# A nanobody against an Azospirillum sulfatase-modifying factor-like protein

The starting design was a 118-residue nanobody that sat with its CDR2 and CDR3 loops against a sulfatase-modifying factor enzyme-like domain-containing protein from Azospirillum thiophilum, shown here as what may be a single domain. All structures were computed, and every effect on binding reflects a prediction model's assessment of the interface, not a measurement.

Target: MSSGEVDVIVFTYSATPDLGSDLEKRDMASFRIATRPVTTAEFRTYCRQAILQPCQFRSKLPDKAPALGMRFADARGYAEWLSGASGRRFALPSHVQLARAFSEKLGASVYEFFDAEFDDQAGRRRRVALSPYYERDVSRGFIALTEDERNEQVGFRLVEVGEERP

Starting nanobody: QVQLQESGGGLVQAGGSLRLSCAASGYTDSIYLMGWYRQAPGKEREFVAAINRRGNTDYADSVKGRFTISRDNAKNTVYLQMNSLKPEDTAVYYCAALSIGRIFRLYWGQGTQVTVSS

Structure prediction before any mutation:
Amino acid sequence: MSSGEVDVIVFTYSATPDLGSDLEKRDMASFRIATRPVTTAEFRTYCRQAILQPCQFRSKLPDKAPALGMRFADARGYAEWLSGASGRRFALPSHVQLARAFSEKLGASVYEFFDAEFDDQAGRRRRVALSPYYERDVSRGFIALTEDERNEQVGFRLVEVGEERP
Amino acid sequence: QVQLQESGGGLVQAGGSLRLSCAASGYTDSIYLMGWYRQAPGKEREFVAAINRRGNTDYADSVKGRFTISRDNAKNTVYLQMNSLKPEDTAVYYCAALSIGRIFRLYWGQGTQVTVSS
């Protein structure tokens, strides 16, 4: 199984889904985002090949199902590992990039991590996952997790980062 | 830099009503979602109700039909009308606001006590 093959789609400049009144549509540059979440088989390969410690996620889901139940750090580690293994540059999406993919019906009915930080009022750092149904399911549109927390319905997908970024 | 100020809590008998308010101040242009959570002694903070910028709402099953969330966009204020209160509704109620845009951040108020006596 080749870990270097990630099918991406290019989104050009266009209006983003309405996440807030201050979201500037022209701030969204063209970007390349995977057409689906990282699969259970793909993440299992990472766990087997890339880390010295046992990898914890829902490893018994079907091979083609989204990989679920990893920590944010493990999702980011996957992107870094695949970048090194493939010679391509991958990262977790921003919330705007992920929301755009969801508006184009690429969602997989799971929450997906995006690369953002929260400060809760206790000053604790949180990571956030977005539902493809966030506009309809208001209270369940976002999930916040600590760095070590896992959620059985949270996975991730990749963006491919261009080398020409200033 | 968002501050949230709750008001309207207090002591009420079962079957009664209260109206909570949460006023947002500071950098409010990016607030997308506001809502209410509650925490009873010895329990985890739980979701109560939320309203987004478009006016879509959501409620915990335990409060549906009894609580109504509403928003005054001109004042950046949300309200929680709580009817048919039960002793189980006793908790500290926290306002929360999700700010999105150039920064993605969740803000919490200090909380207001609601006590429902039987």

Residues are numbered sequentially along each chain, without an antibody scheme. The binder's CDR2 lay along the target's Glu135, Val138 and Ser139. From CDR3, Phe104 reached into a largely hydrophobic patch formed by the target's His95, Phe114, Phe118, Val128 and Phe142, with the binder's Leu98 and Leu106 alongside. Each variant was built on the running best, initially this design, and compared with it.

## CDR2, CDR1 and the flank of CDR3

The first replacement, p.Asn52Leu, changed a CDR2 residue that rested against the target's Val138. It was predicted to impair binding. The variant could not be placed reliably on the target, which suggests that a small polar amide suited this spot better than leucine, despite the hydrophobic neighbor.

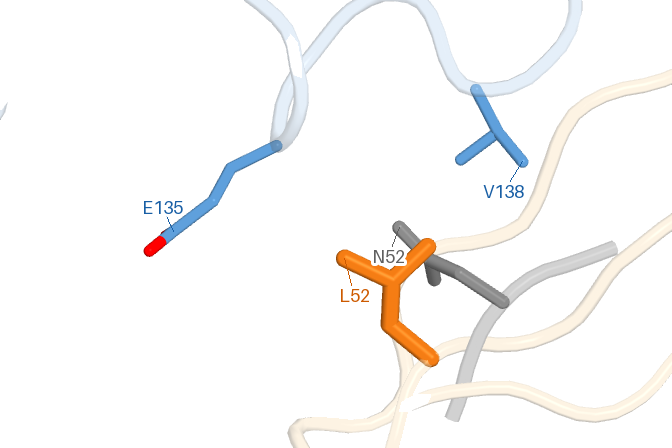
The p.Asn52Leu replacement near Glu135 and Val138, with the old side chain in gray, the new one in orange and target residues in blue. The close-ups each come from a single predicted structure, whose polar contacts are dashed; the text counts only contacts that most of the models share.

Next, p.Asp29Phe altered a CDR1 residue that grazed the target's Ser21 and Asp22, while p.Leu106Arg altered one lying against its Phe118. The pair was predicted to be deleterious, and no dependable pose emerged. A charge beside the aromatic patch may have been costly, but the two effects could not be separated.

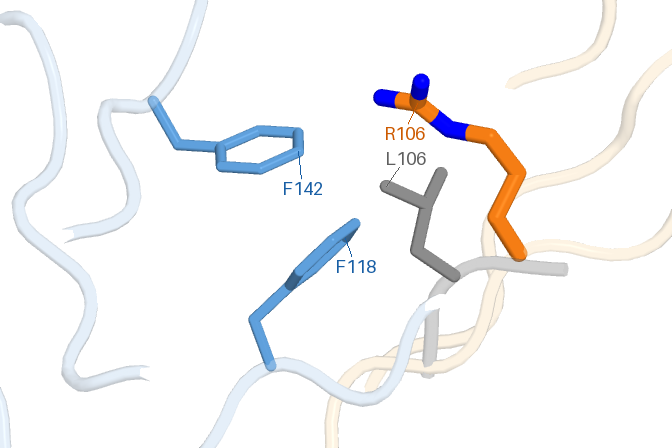
The p.Leu106Arg replacement beside the target's Phe118 and Phe142.

Another variant combined p.Tyr32Ser with p.Asp58Asn. Tyr32 had brushed the target's Asp18 and Glu135, and Asp58 had hydrogen-bonded to its Ser139, including the backbone. This variant was predicted to bind worse. Its placement was uncertain, and either the lost ring or the altered hydrogen bonding could have been responsible.

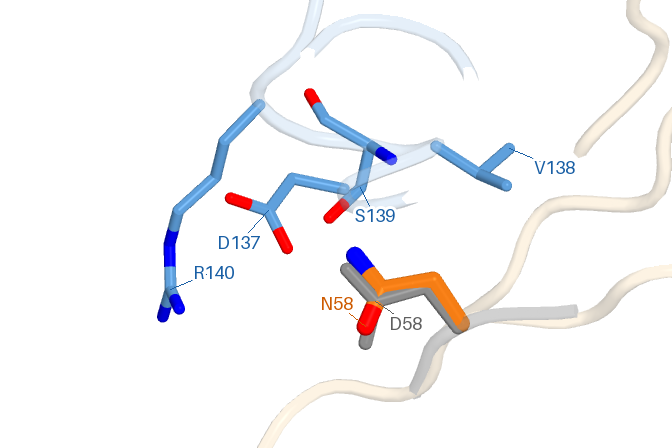
The p.Asp58Asn replacement, overlaid on the earlier pose, near target residues Asp137 to Arg140.

On its own, p.Asp29Asn removed the charge from the residue skirting the target's Ser21 and Asp22. It was predicted to be neutral and was not kept. Asn29 made only glancing contact with the target's Gly20 and Ser21, while the binder's Arg54 gained contact with Asp18. Position 29 seemed too peripheral for its charge to matter much.

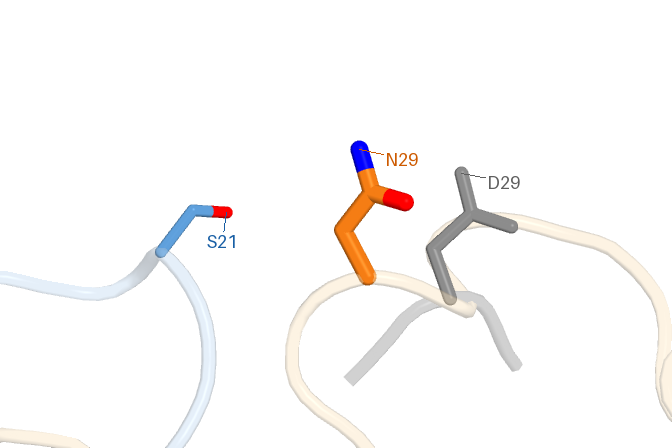
The p.Asp29Asn replacement near the target's Ser21.

Within CDR2, p.Arg54Tyr was paired with p.Asp58Thr. Arg54 had formed a salt bridge with the target's Glu135, and Asp58 had bonded to its Ser139. The prediction was for impaired binding, with no trustworthy pose. Tyrosine cannot supply that salt bridge, a plausible cost, though the threonine may have contributed.

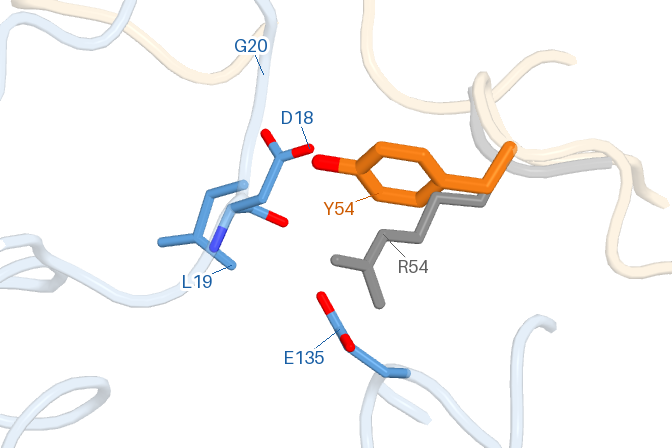
The p.Arg54Tyr replacement, overlaid on the earlier pose, with the target's Asp18, Leu19, Gly20 and Glu135.

In CDR1, p.Ser30Asp changed a residue that had no persistent contact with the target. The replacement was predicted to be deleterious, and the complex lost its well-defined arrangement. The contacts did not explain this, although repulsion from the target's nearby Asp22 was one possibility.

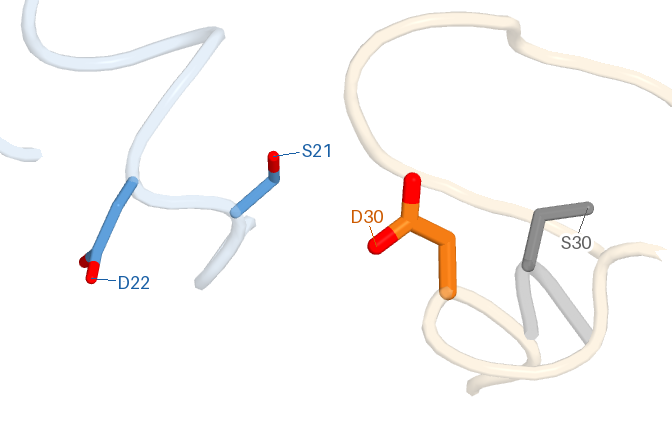
The p.Ser30Asp replacement near the target's Ser21 and Asp22.

Then p.Tyr32Ser appeared alone, removing the ring that lightly touched the target's Asp18 and Glu135. It was predicted to impair binding, again without a reliable pose. The tyrosine probably did more than its light contacts implied, perhaps by supporting the loops. This replacement could also have accounted for the earlier result with p.Asp58Asn.

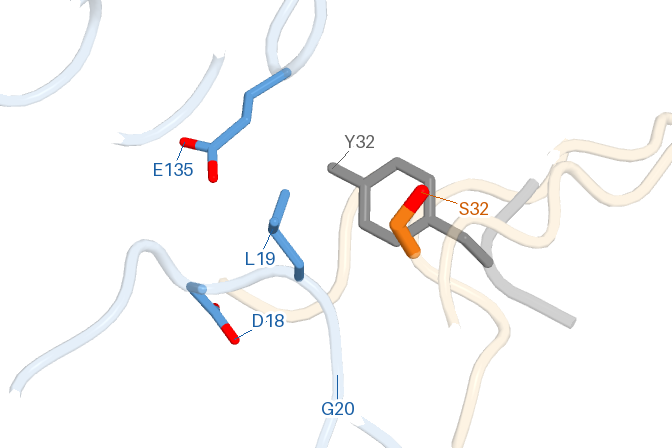
The p.Tyr32Ser replacement beside the target's Asp18, Leu19, Gly20 and Glu135.

## Position 58 and the Val138–Ser139 loop

With p.Asp58Ala, the carboxylate that hydrogen-bonded to the target's Ser139 gave way to a methyl group. This was predicted to be beneficial, and the variant became the running best. Ala58 nestled against the target's Val138 and Ser139, and the binder's Leu106 gained backbone hydrogen bonds to Asp119 and Gln121. A small nonpolar group probably fitted this loop without the cost of stripping water from a charge, perhaps letting CDR3 settle too.

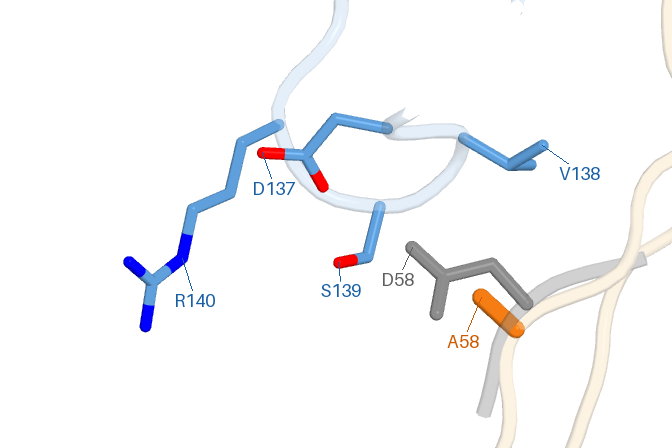
The p.Asp58Ala replacement beside target residues Asp137 to Arg140.

The following variant carried p.Ala58Asp, at that same contact with Val138 and Ser139, and p.Ile103Thr, at a CDR3 residue grazing the target's Glu117 and Asp119. It was predicted to bind worse. Asp58 regained a hydrogen bond to Ser139, and the binder's framework residues Arg45 and Phe47 picked up contacts. However, Thr103 made no lasting contact, and the binder's Phe104 lost its packing against His95 and its backbone bonds to Glu117 and Asp119. This fitted a preference for alanine at 58, though the threonine's share was unknown.

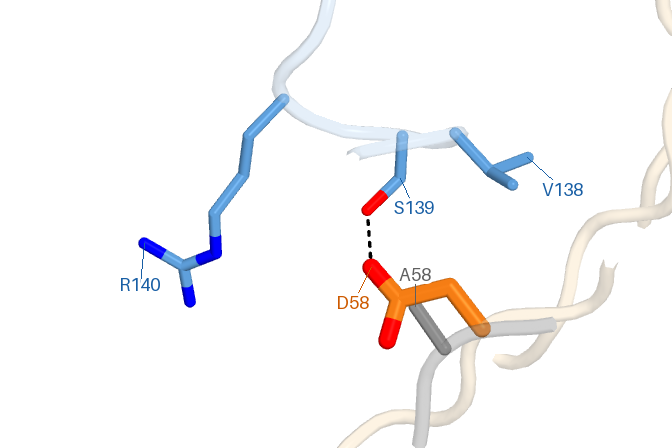
The p.Ala58Asp replacement with the target's Val138, Ser139 and Arg140.

## CDR3 and its supporting contacts

Two loops changed together in p.Leu33Gln and p.Arg102Lys. Leu33 had leaned on the target's Val138, while Arg102 had made backbone hydrogen bonds with its Asp22 and Glu117. The pair was predicted to be strongly deleterious, and no convincing pose was found. Glutamine may have spoiled a hydrophobic contact, or lysine may have been a poor substitute for arginine despite sharing its charge.

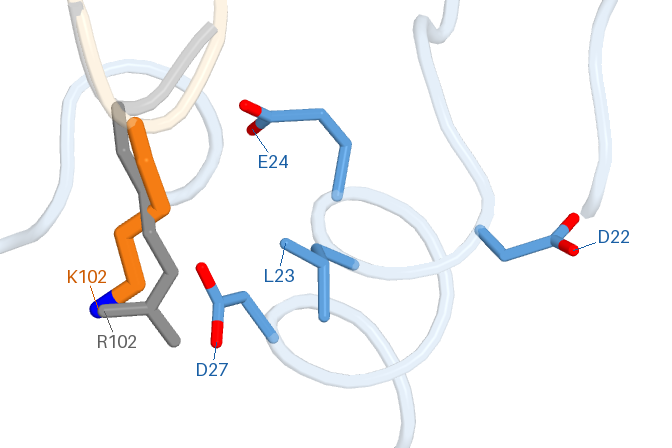
The p.Arg102Lys replacement near the target's Asp22, Leu23, Glu24 and Asp27.

Arg102 changed again in p.Arg102Asn, accompanied by p.Asn52Val. In the running best, Asn52 both touched the target's Val138 and hydrogen-bonded to the backbone of its Glu135. This variant was predicted to bind far worse and could not be positioned with confidence. Valine cannot make that side-chain bond, and asparagine at 102 removed a positive charge near acidic target residues, so either could have mattered.

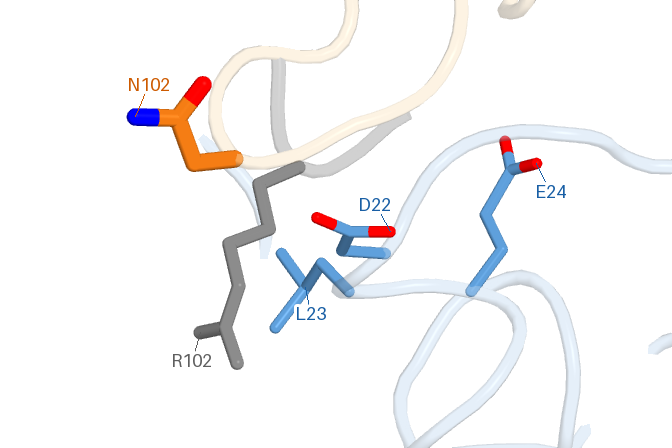
The p.Arg102Asn replacement near the target's Asp22, Leu23 and Glu24.

Within CDR3, p.Leu98Ile reshaped a residue lying against the target's Phe142, and p.Ile103Ala shortened the one at the edge of Glu117 and Asp119. Together they were predicted to impair binding severely, leaving the pose unresolved. Both moved a branch point, one introducing branching next to the backbone and the other removing it, which may have disturbed the loop's shape.

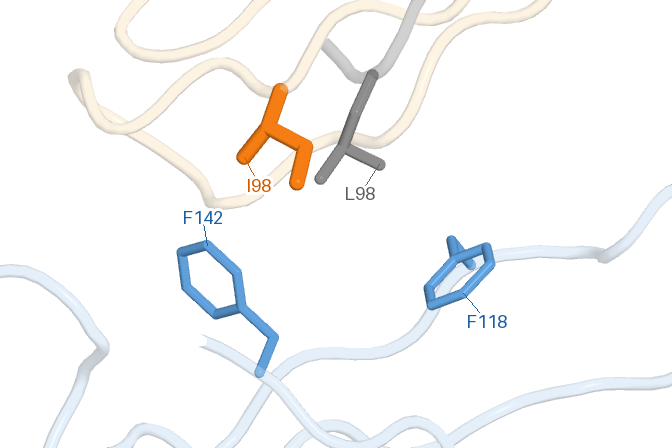
The p.Leu98Ile replacement beside the target's Phe118 and Phe142.

A single methyl group was added by p.Gly101Ala, where the glycine had skimmed the target's Asp22 and Ala116. The replacement was predicted to be deleterious. Ala101 made only a faint contact with the target's His95, so the methyl apparently gained little, but the contacts offered no clear cause for the decline.

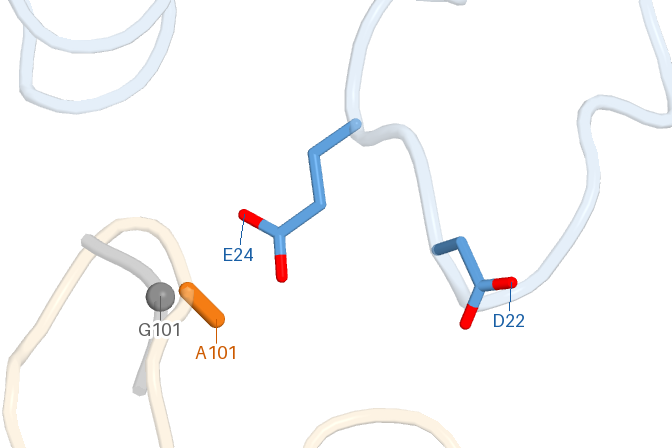
The p.Gly101Ala replacement near the target's Asp22 and Glu24.

Next came p.Asn52Phe, at the residue contacting the target's Glu135 and Val138, with p.Ile100Leu, at one lightly touching its Leu19 and His95. Binding was predicted to be much worse, and no credible pose remained. Like leucine and valine at 52, phenylalanine lacked the amide that bonded to Glu135, and its bulk may have caused crowding. The effect of Leu100 was not isolated.

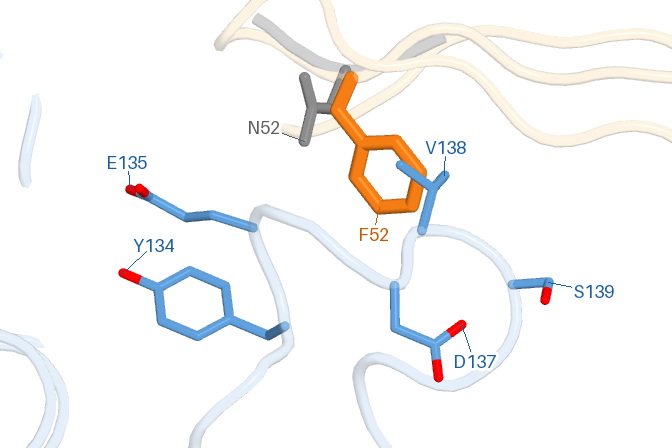
The p.Asn52Phe replacement, overlaid on the earlier pose, with the target's Tyr134, Glu135, Asp137, Val138 and Ser139.

## The aromatic patch and the surrounding rim

The replacements p.Gly101Ser and p.Phe104Trp arrived together. Gly101 had lain near the target's Asp22 and Ala116, while Phe104 had contacted His95, Phe114, Phe118 and Val128 and paired its backbone with Glu117 and Asp119. The combination was predicted to improve binding and became the running best. Trp104 kept all those interactions and also reached Phe142, a contact seen in the starting design. Ser101 only brushed the target's Glu24 and His95, and the binder's Tyr32 settled against Asp18. The larger indole plausibly filled the patch better, although the serine's hydroxyl, which alanine lacked, may also have helped.

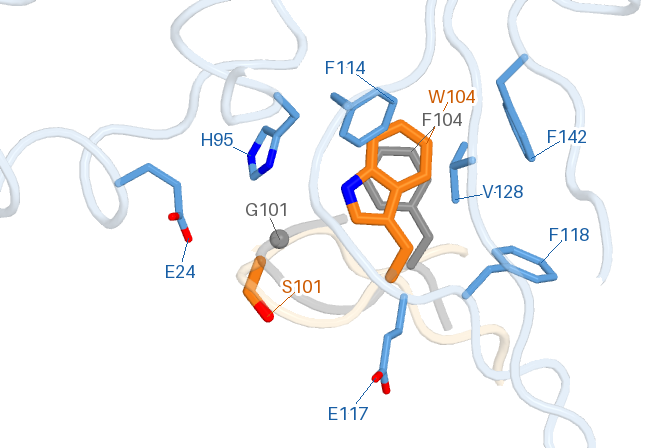
The p.Phe104Trp and p.Gly101Ser replacements with the target's Glu24, His95, Phe114, Glu117, Phe118, Val128 and Phe142.

In another pair, p.Ala58Tyr enlarged the residue against the target's Val138 and Ser139, and p.Arg105His changed one that formed a salt bridge with its Asp119. The variant was predicted to be markedly deleterious and had no settled pose. Tyrosine may have been too large for a site that suited alanine, and a mostly uncharged histidine was unlikely to preserve the salt bridge.

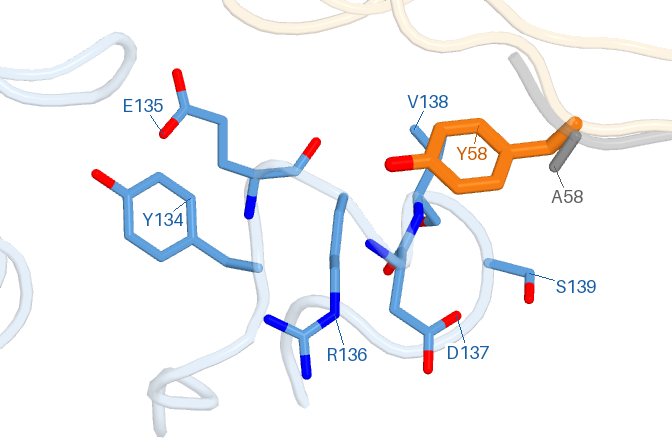
The p.Ala58Tyr replacement, overlaid on the earlier pose, along target residues Tyr134 to Ser139.

At the rim, p.Asp29Tyr was combined with p.Ile100Val. By then Asp29 just reached the target's Leu23, and Ile100 rested on its Leu19. This variant was predicted to bind better and became the running best. Tyr29 grazed the target's Ser21 and Asp22, while Val100 kept the Leu19 contact with a smaller side chain. The contacts changed too little to explain the gain or assign it to either replacement.

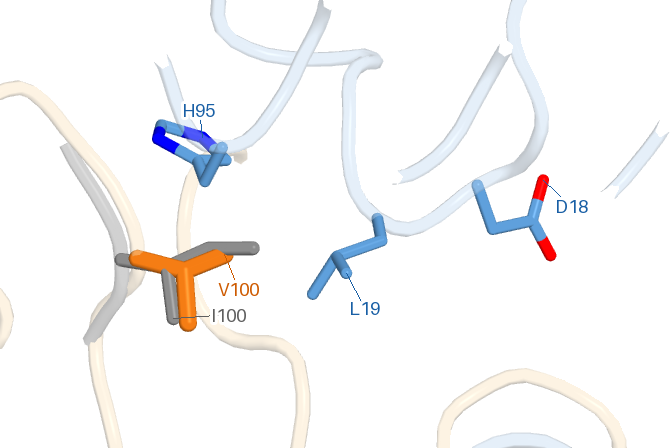
The p.Ile100Val replacement near the target's Asp18, Leu19 and His95.

## The interface as a whole

That variant was the best overall, carrying p.Asp29Tyr, p.Asp58Ala, p.Ile100Val, p.Gly101Ser and p.Phe104Trp. It was predicted to bind far better than the starting design, though its modelled interface was only moderately confident.

Final nanobody: QVQLQESGGGLVQAGGSLRLSCAASGYTYSIYLMGWYRQAPGKEREFVAAINRRGNTAYADSVKGRFTISRDNAKNTVYLQMNSLKPEDTAVYYCAALSVSRIWRLYWGQGTQVTVSS

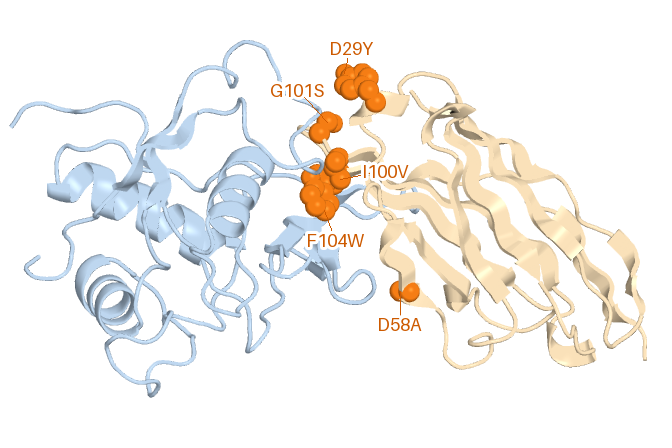
The final complex, with the target in pale blue, the binder in pale orange and the side chains that differ from the start as orange spheres.

Against this target, the predictions favored a large aromatic residue at binder position 104, where tryptophan contacted the target's Leu19, His95, Phe114, Phe118, Val128 and Phe142. Aliphatic side chains flanked it, with Leu98 on the target's Phe142 and Val100 on its Leu19. The backbone of binder residues 104 and 106 paired with the target strand at Glu117 and Asp119, and the binder's Arg105 added a salt bridge to Asp119.

In CDR2, they favored a small nonpolar residue at 58 against the target's Val138 and Ser139, and an asparagine at 52 that, like Asn56, bonded to the backbone of Glu135. The binder's Arg54 bridged the target's Asp18 and Glu135, while Tyr32 in CDR1 supplied a ring against Leu19 and Tyr134. Position 29 was more tolerant.

The clearest things to avoid, on the predictions for single replacements, were leucine at 52, aspartate at 30 or 58, serine at 32 and alanine at 101. The predictions also argued against bulk at 58, a charge at 106, and giving up Leu33, Leu98, Ile103 or the arginines at 54, 102 and 105, but that evidence came only from paired replacements and was less certain.